Nanobody binding to tubulin-specific chaperone A

This site on crustacean tubulin-specific chaperone A asks a binder to handle two kinds of chemistry at once. Its mostly helical surface mixes leucines and aromatic rings, which favor burial, with lysines and glutamates, which are costly to take out of water without a polar partner. All structures and binding outcomes described here come from computation, not measurement.

Target sequence: MADPRLKQIRIKTGVVNRIAKEKQSYEKETETEKNRLLKFKENGGDSHVLKKQEEVIQESAMMITDCQKRLTAAYADLKAILENEKDLSETEEFQNASKALELALPHF

Starting nanobody: QVQLQESGGGLVQAGGSLRLSCAASGHTSSIETMGWFRQAPGKEREFVGAILLSLKVTSYADSVKDRFTISRDNAKNTVYLEMNNLKPEDTAVYYCAAGAWSRRSGGPLMQYQYWGQGTQVTVSS

Numbering runs sequentially along each chain and follows no antibody scheme. Swaps are always in the binder, and each variant is built on and compared with the parent sequence, meaning the best design so far.

Variant 1. S59Y replaces a CDR2 serine that hydrogen-bonds to the backbone of target Glu102 and lies against that residue, Leu105 and Pro106. Set against the parent sequence, the variant is predicted to be a far weaker binder. No reliable pose emerges, but a tyrosine ring probably cannot fit where the small hydroxyl reaches the target backbone.

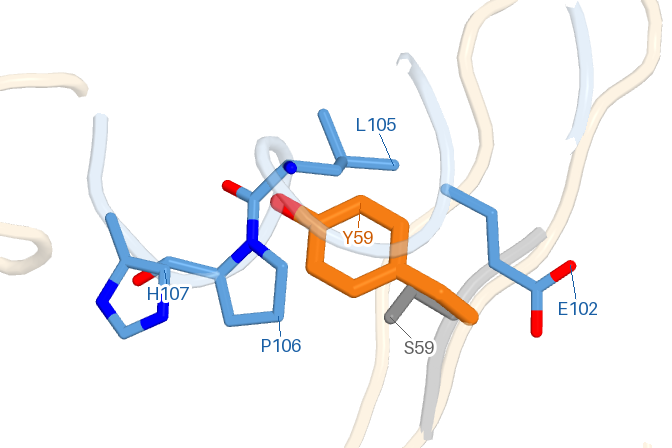
S59Y overlaid on the parent pose, with the old side chain gray, the new one orange, and target Glu102, Leu105, Pro106 and His107 blue. Throughout, dashed lines are the polar contacts of just the one model drawn; a bond that most other predictions lack is treated as absent in the text.

Variant 2. G99L adds a side chain at a CDR3 position with no steady target contact. With this swap, the target is expected to find the binder a much tighter partner. Leu99 meets target Phe108 and the pose shifts: binder Tyr112 now touches the same ring and hydrogen-bonds to the backbone of target Leu105. Burying the phenylalanine plausibly outweighs the CDR2 contacts lost with target Leu101 and Pro106. G99L is carried forward.

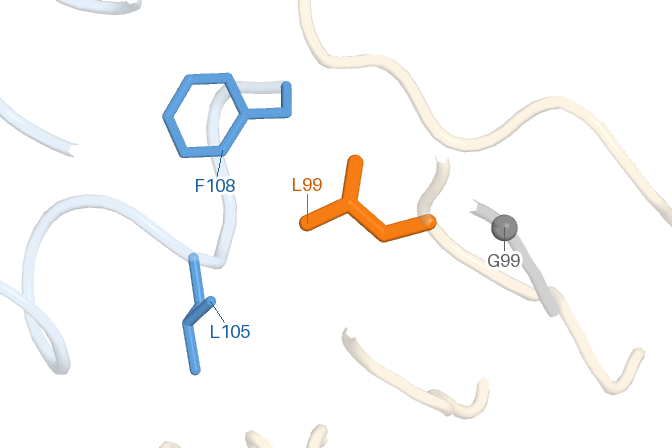
G99L with target Leu105 and Phe108.

Variant 3. L55V shortens a CDR2 leucine that rests against target Leu82, Glu83 and Lys86. The swap is likely to be very detrimental to binding, and the resulting pose is uncertain. Valine is still hydrophobic, so the position seems to depend on the reach and shape of leucine.

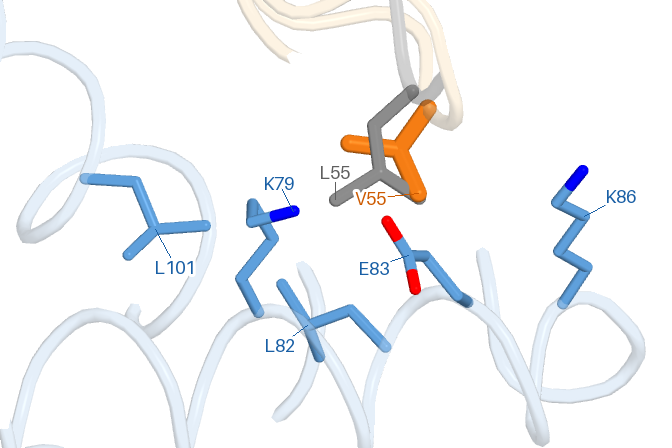
L55V with target Lys79, Leu82, Glu83, Lys86 and Leu101.

Variant 4. L52R changes a CDR2 leucine that lies against target Lys79. The model suggests that this leaves affinity far lower than before, and it finds no dependable binding geometry. Leucine can cover the hydrocarbon stem of a lysine, whereas arginine probably spoils that fit and brings two positive charges together.

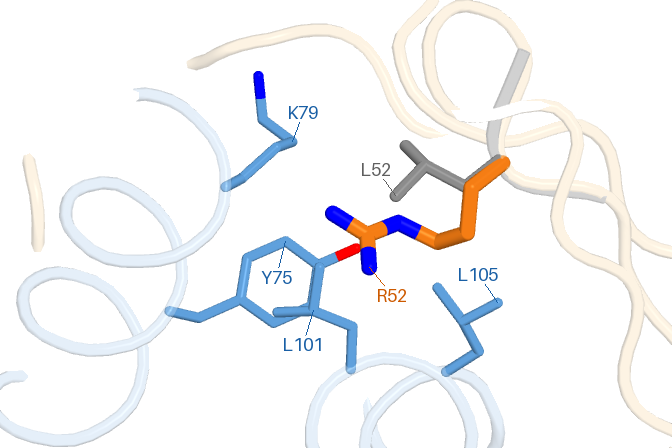
L52R overlaid on the parent pose, near target Tyr75, Lys79, Leu101 and Leu105.

Variant 5. L55I/G106A/Y112D alters the leucine beside target Leu82, Glu83 and Lys86, a CDR3 glycine without steady contacts, and the tyrosine that engages target Leu105 and Phe108. This variant is a much weaker predicted binder than the parent sequence and cannot be placed reliably. Aspartate beside a nonpolar ring is a reasonable suspect, although the three effects cannot be separated.

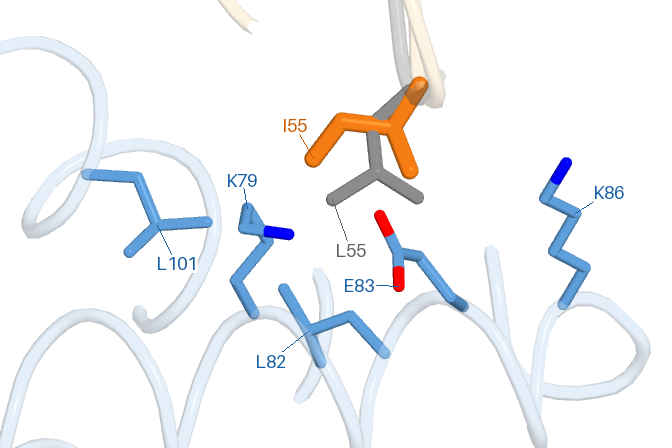
L55I overlaid on the parent pose, near target Leu82, Glu83 and Lys86.

Variant 6. Y112R changes only the tyrosine, which touches target Phe108 and hydrogen-bonds to the backbone of target Leu105. If it is engineered in, the target is expected to find the binder a far looser partner. There is no trustworthy pose to inspect, but a flexible, charged chain is presumably a poor substitute for a ring against phenylalanine.

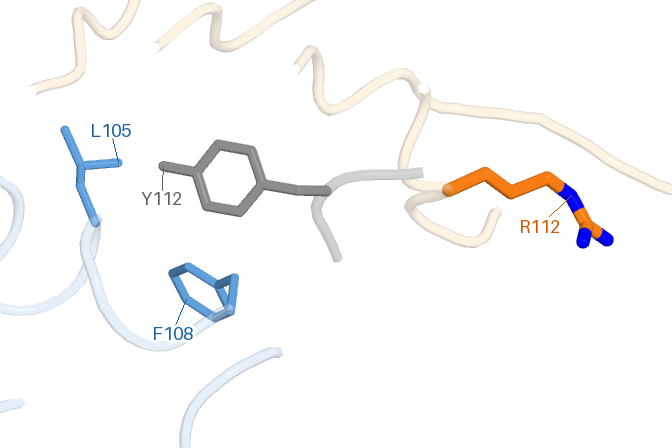
Y112R overlaid on the parent pose, near target Leu105 and Phe108.

Variant 7. Y112W puts a larger ring in place of the same tyrosine, beside target Leu105 and Phe108. Relative to the parent sequence, it is likely detrimental to binding. Tryptophan keeps the backbone hydrogen bond and touches both residues, while binder Ser59 loses contact with target Leu105 and new contacts form elsewhere. These changes do not clearly explain the decline.

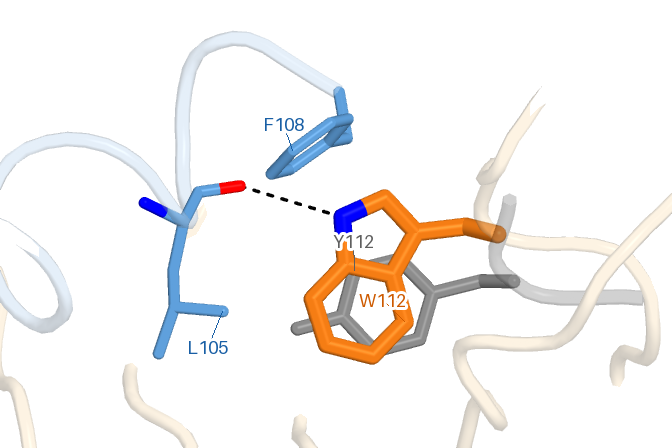
Y112W with target Leu105 and Phe108.

Variant 8. E32A/L55M/L99I removes the CDR1 glutamate that forms a salt bridge with target Lys79 and reshapes two leucines, one beside target Leu82 and Glu83, the other on Phe108. Modelled affinity ends up much lower than before, with no well-defined complex. The missing charge pair and the altered hydrophobic shapes could each contribute.

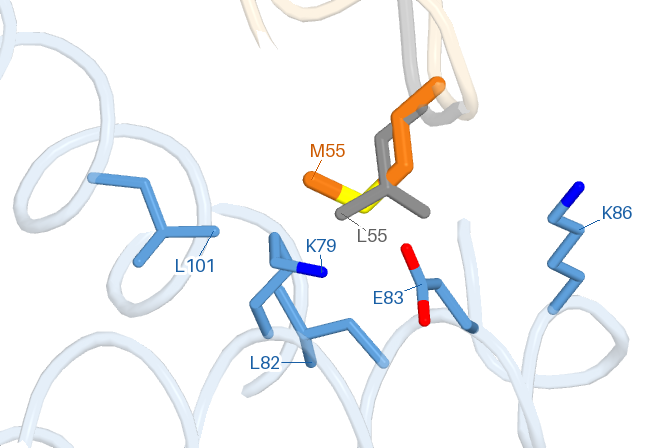
L55M overlaid on the parent pose, near target Leu82, Glu83 and Lys86.

Variant 9. T33W/L52W/L109H replaces a threonine that grazes target Tyr75 and Leu105, the leucine on target Lys79, and a leucine that just reaches target Thr72. Against the parent sequence, the variant is computed to bind far more weakly. No convincing pose is found. Two tryptophans close together may overcrowd the interface, though no single swap can be blamed.

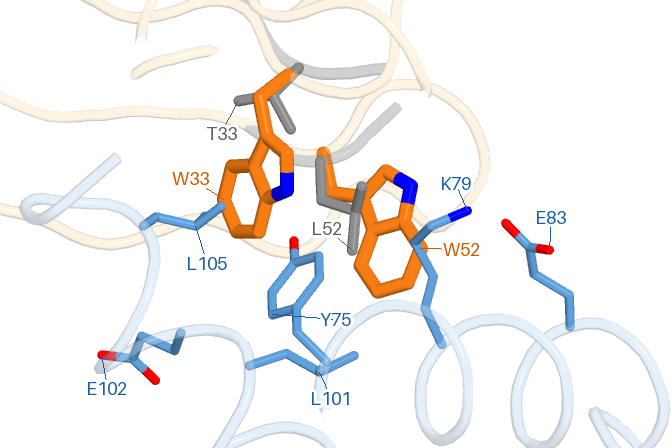
T33W/L52W overlaid on the parent pose, near target Tyr75, Lys79, Leu101 and Leu105.

Variant 10. S59R/M110S/Q111W changes the serine bonded to target Glu102, a methionine lying across target Thr72, Tyr75 and Phe108, and a glutamine at the edge of that phenylalanine. The target is predicted to find this binder a much looser partner, and their arrangement is unresolved. Crowding at binder position 59 and lost hydrophobic cover at 110 are both plausible causes.

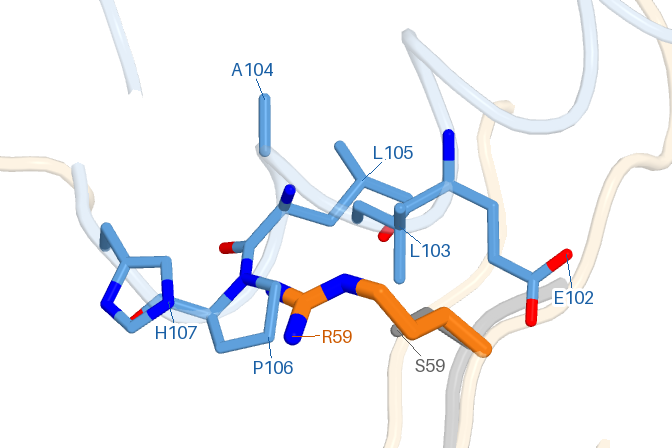
S59R overlaid on the parent pose, near target Glu102, Leu105 and Pro106.

Variant 11. T33V/S105G/M110L alters the threonine skimming target Tyr75 and Leu105, a CDR3 serine with no lasting contact, and the methionine on target Thr72, Tyr75 and Phe108. The combination is likely beneficial for binding. Val33 settles against target Leu105, Leu110 keeps the methionine's partners, and binder Gly105 stays free. Trading a hydroxyl for a methyl beside a leucine may help, but the gain belongs to the set, and all three swaps are carried forward.

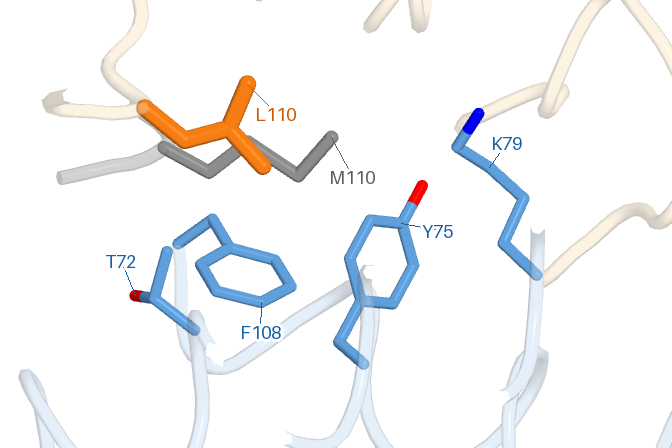
M110L with target Thr72, Tyr75, Lys79 and Phe108.

Variant 12. L52G/T58S/Y112L affects the leucine on target Lys79, a threonine brushing target Glu102, and the tyrosine on target Phe108. The model puts affinity far below that of the parent sequence and settles on no pose. All three side chains shrink, which probably leaves gaps in the packing.

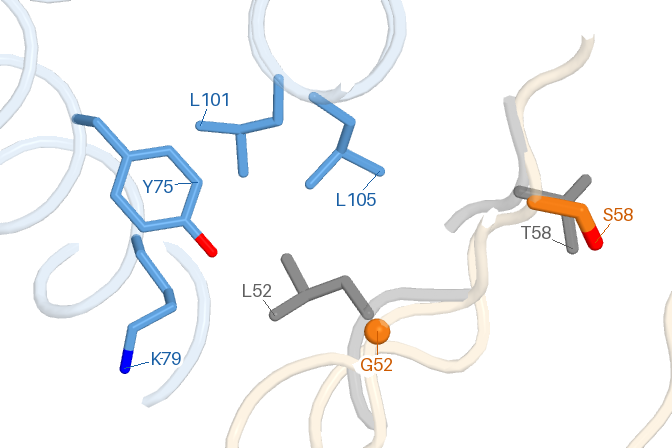
L52G/T58S overlaid on the parent pose, near target Tyr75, Lys79, Leu101 and Leu105.

Variant 13. L109I moves the branch point of a CDR3 leucine that now has no steady target contact. Set against the parent sequence, the variant is a stronger predicted binder. Ile109 makes no steady contact either, and binder Leu110 lets go of target Thr72, so the contacts do not explain the gain. An effect on loop shape is possible. L109I joins the parent sequence.

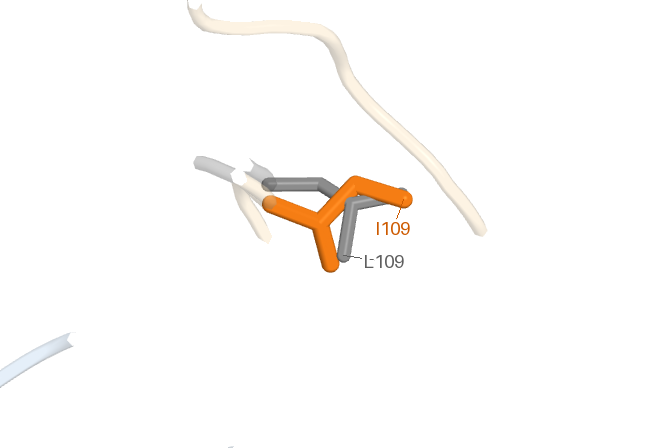
L109I, with no target residue close enough to draw.

Variant 14. S59M replaces the serine that touches target Glu102 and Leu105 and hydrogen-bonds to the Glu102 backbone. With methionine there, the binder is expected to be a far looser partner. Met59 retains only the packing against Glu102, and binder Ser54 and Leu55 lose contacts with target Leu82, Glu83 and Lys86. CDR3 gains contacts with target Gln68 and Lys69, but these apparently cannot offset the lost hydrogen bond and a less well seated CDR2.

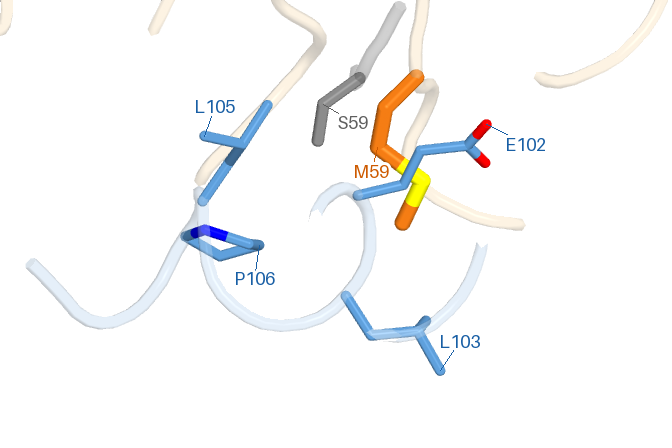
S59M with target Glu102, Leu103, Leu105 and Pro106.

Variant 15. V33A/V57I/T58I changes the valine on target Leu105, the valine on target Leu101 and Glu102, and the threonine at the fringe of Glu102. Together the swaps are likely neutral for binding. Ala33 largely withdraws from Leu105, Ile57 additionally reaches target Ser98, and Ile58 stays peripheral. Gains and losses here and elsewhere may cancel, and the parent sequence is retained.

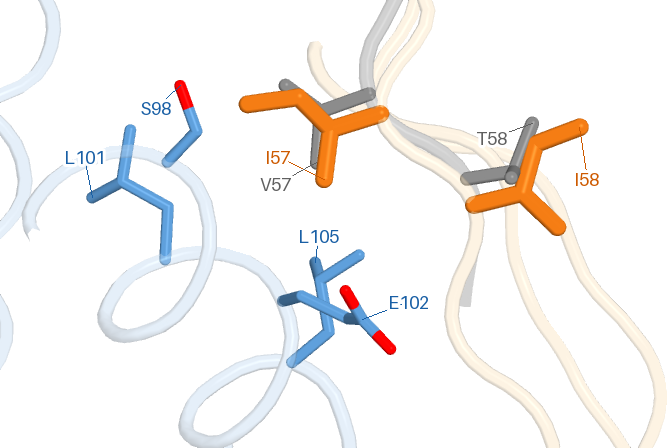
V57I/T58I with target Ser98, Leu101, Glu102 and Leu105.

Variant 16. E32N replaces the glutamate paired with target Lys79 by a shorter, neutral amide. The model suggests that this leaves affinity lower than before. Asn32 hardly reaches the lysine, and although other binder residues pick up contacts, the salt bridge appears to be worth more.

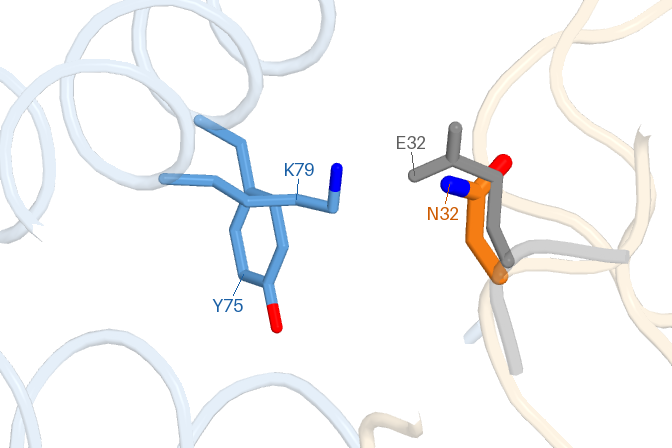
E32N with target Tyr75 and Lys79.

Variant 17. V57I, now alone, enlarges the valine resting on target Leu101 and Glu102. The variant is predicted to bind about as well as the parent sequence. Isoleucine keeps both contacts and adds target Ser98, which suggests spare room but little reward for filling it. The swap is not kept.

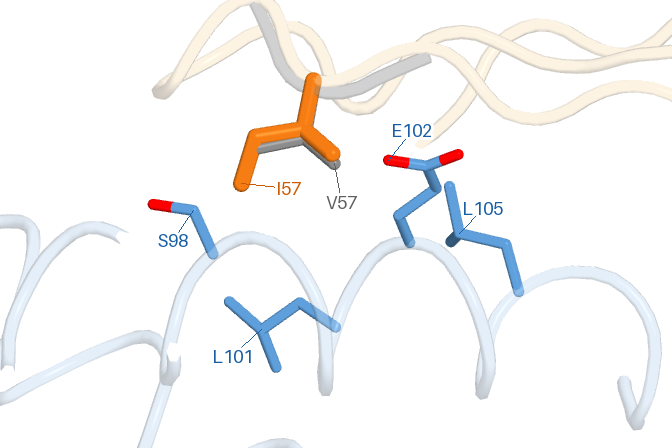
V57I with target Ser98, Leu101, Glu102 and Leu105.

Variant 18. S54R/L110I/Y112F changes a serine that hydrogen-bonds to target Glu83 and, through its backbone, to Lys86, along with the leucine on target Tyr75 and Phe108 and the tyrosine on Phe108. The target is expected to find this a much looser partner, and no credible pose results. Arginine may be too large for the serine's place despite its complementary charge, but either conservative swap could also matter.

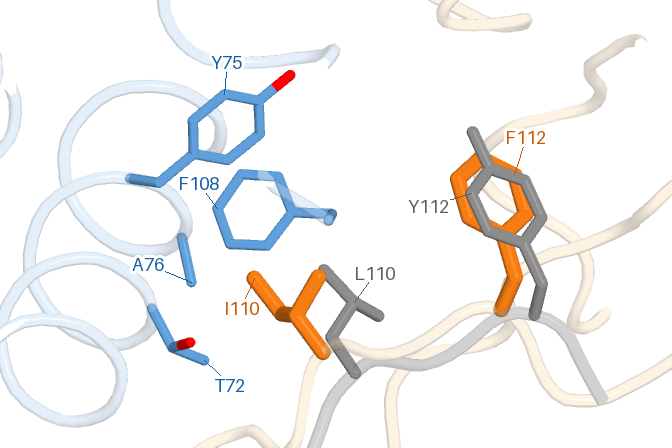
L110I/Y112F overlaid on the parent pose, near target Thr72, Tyr75, Ala76 and Phe108.

Variant 19. S59G strips the side chain from the serine that engages target Glu102 and Leu105. The swap is likely to be strongly detrimental to binding. Glycine loses the hydrogen bond and only skims both residues. Since larger replacements also fare badly, the position seems to need both small size and a hydroxyl.

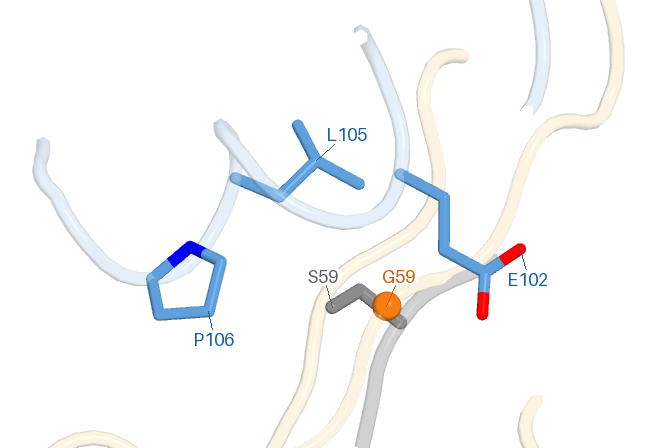
S59G with target Glu102, Leu105 and Pro106.

The best design overall is variant 13, which carries T33V/G99L/S105G/L109I/M110L. It is predicted to bind far better than the starting nanobody, and its interface is modelled with confidence.

Final sequence: QVQLQESGGGLVQAGGSLRLSCAASGHTSSIEVMGWFRQAPGKEREFVGAILLSLKVTSYADSVKDRFTISRDNAKNTVYLEMNNLKPEDTAVYYCAALAWSRRGGGPILQYQYWGQGTQVTVSS

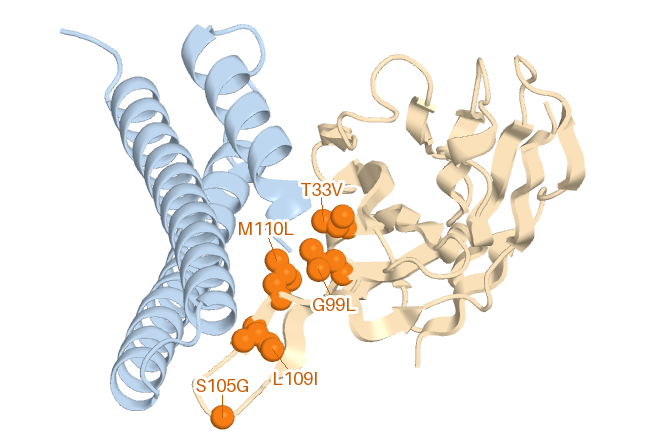
The final complex, with the target pale blue, the binder pale orange, and side chains that differ from the start as orange spheres.

The predictions favor a binder that covers the target's nonpolar patch with well-fitted hydrophobic side chains. Binder Leu99, Leu110 and Tyr112 surround target Phe108, and leucine in place of glycine at 99 gives the largest gain. Tyrosine is preferred at 112 over tryptophan and especially arginine. Binder Val33 on target Leu105 extends this cover, as do the untested binder residues Phe47, on target Pro106, and Trp101, on target Thr72 and Ala76. Isoleucine is favored over leucine at 109, without an evident contact to explain it.

Along the charged part of the site, the predictions favor binder Glu32 opposite target Lys79, leucines at 52 and 55, and serine at 59 to reach the backbone of target Glu102. Binder Ser54 supplies hydrogen bonds to target Glu83 and Lys86, though it is never varied alone, and position 57 accepts valine or isoleucine. The changes to avoid are enlarging or removing the side chain at 59, putting charge at 52 or 112, shortening Leu55 and neutralizing Glu32.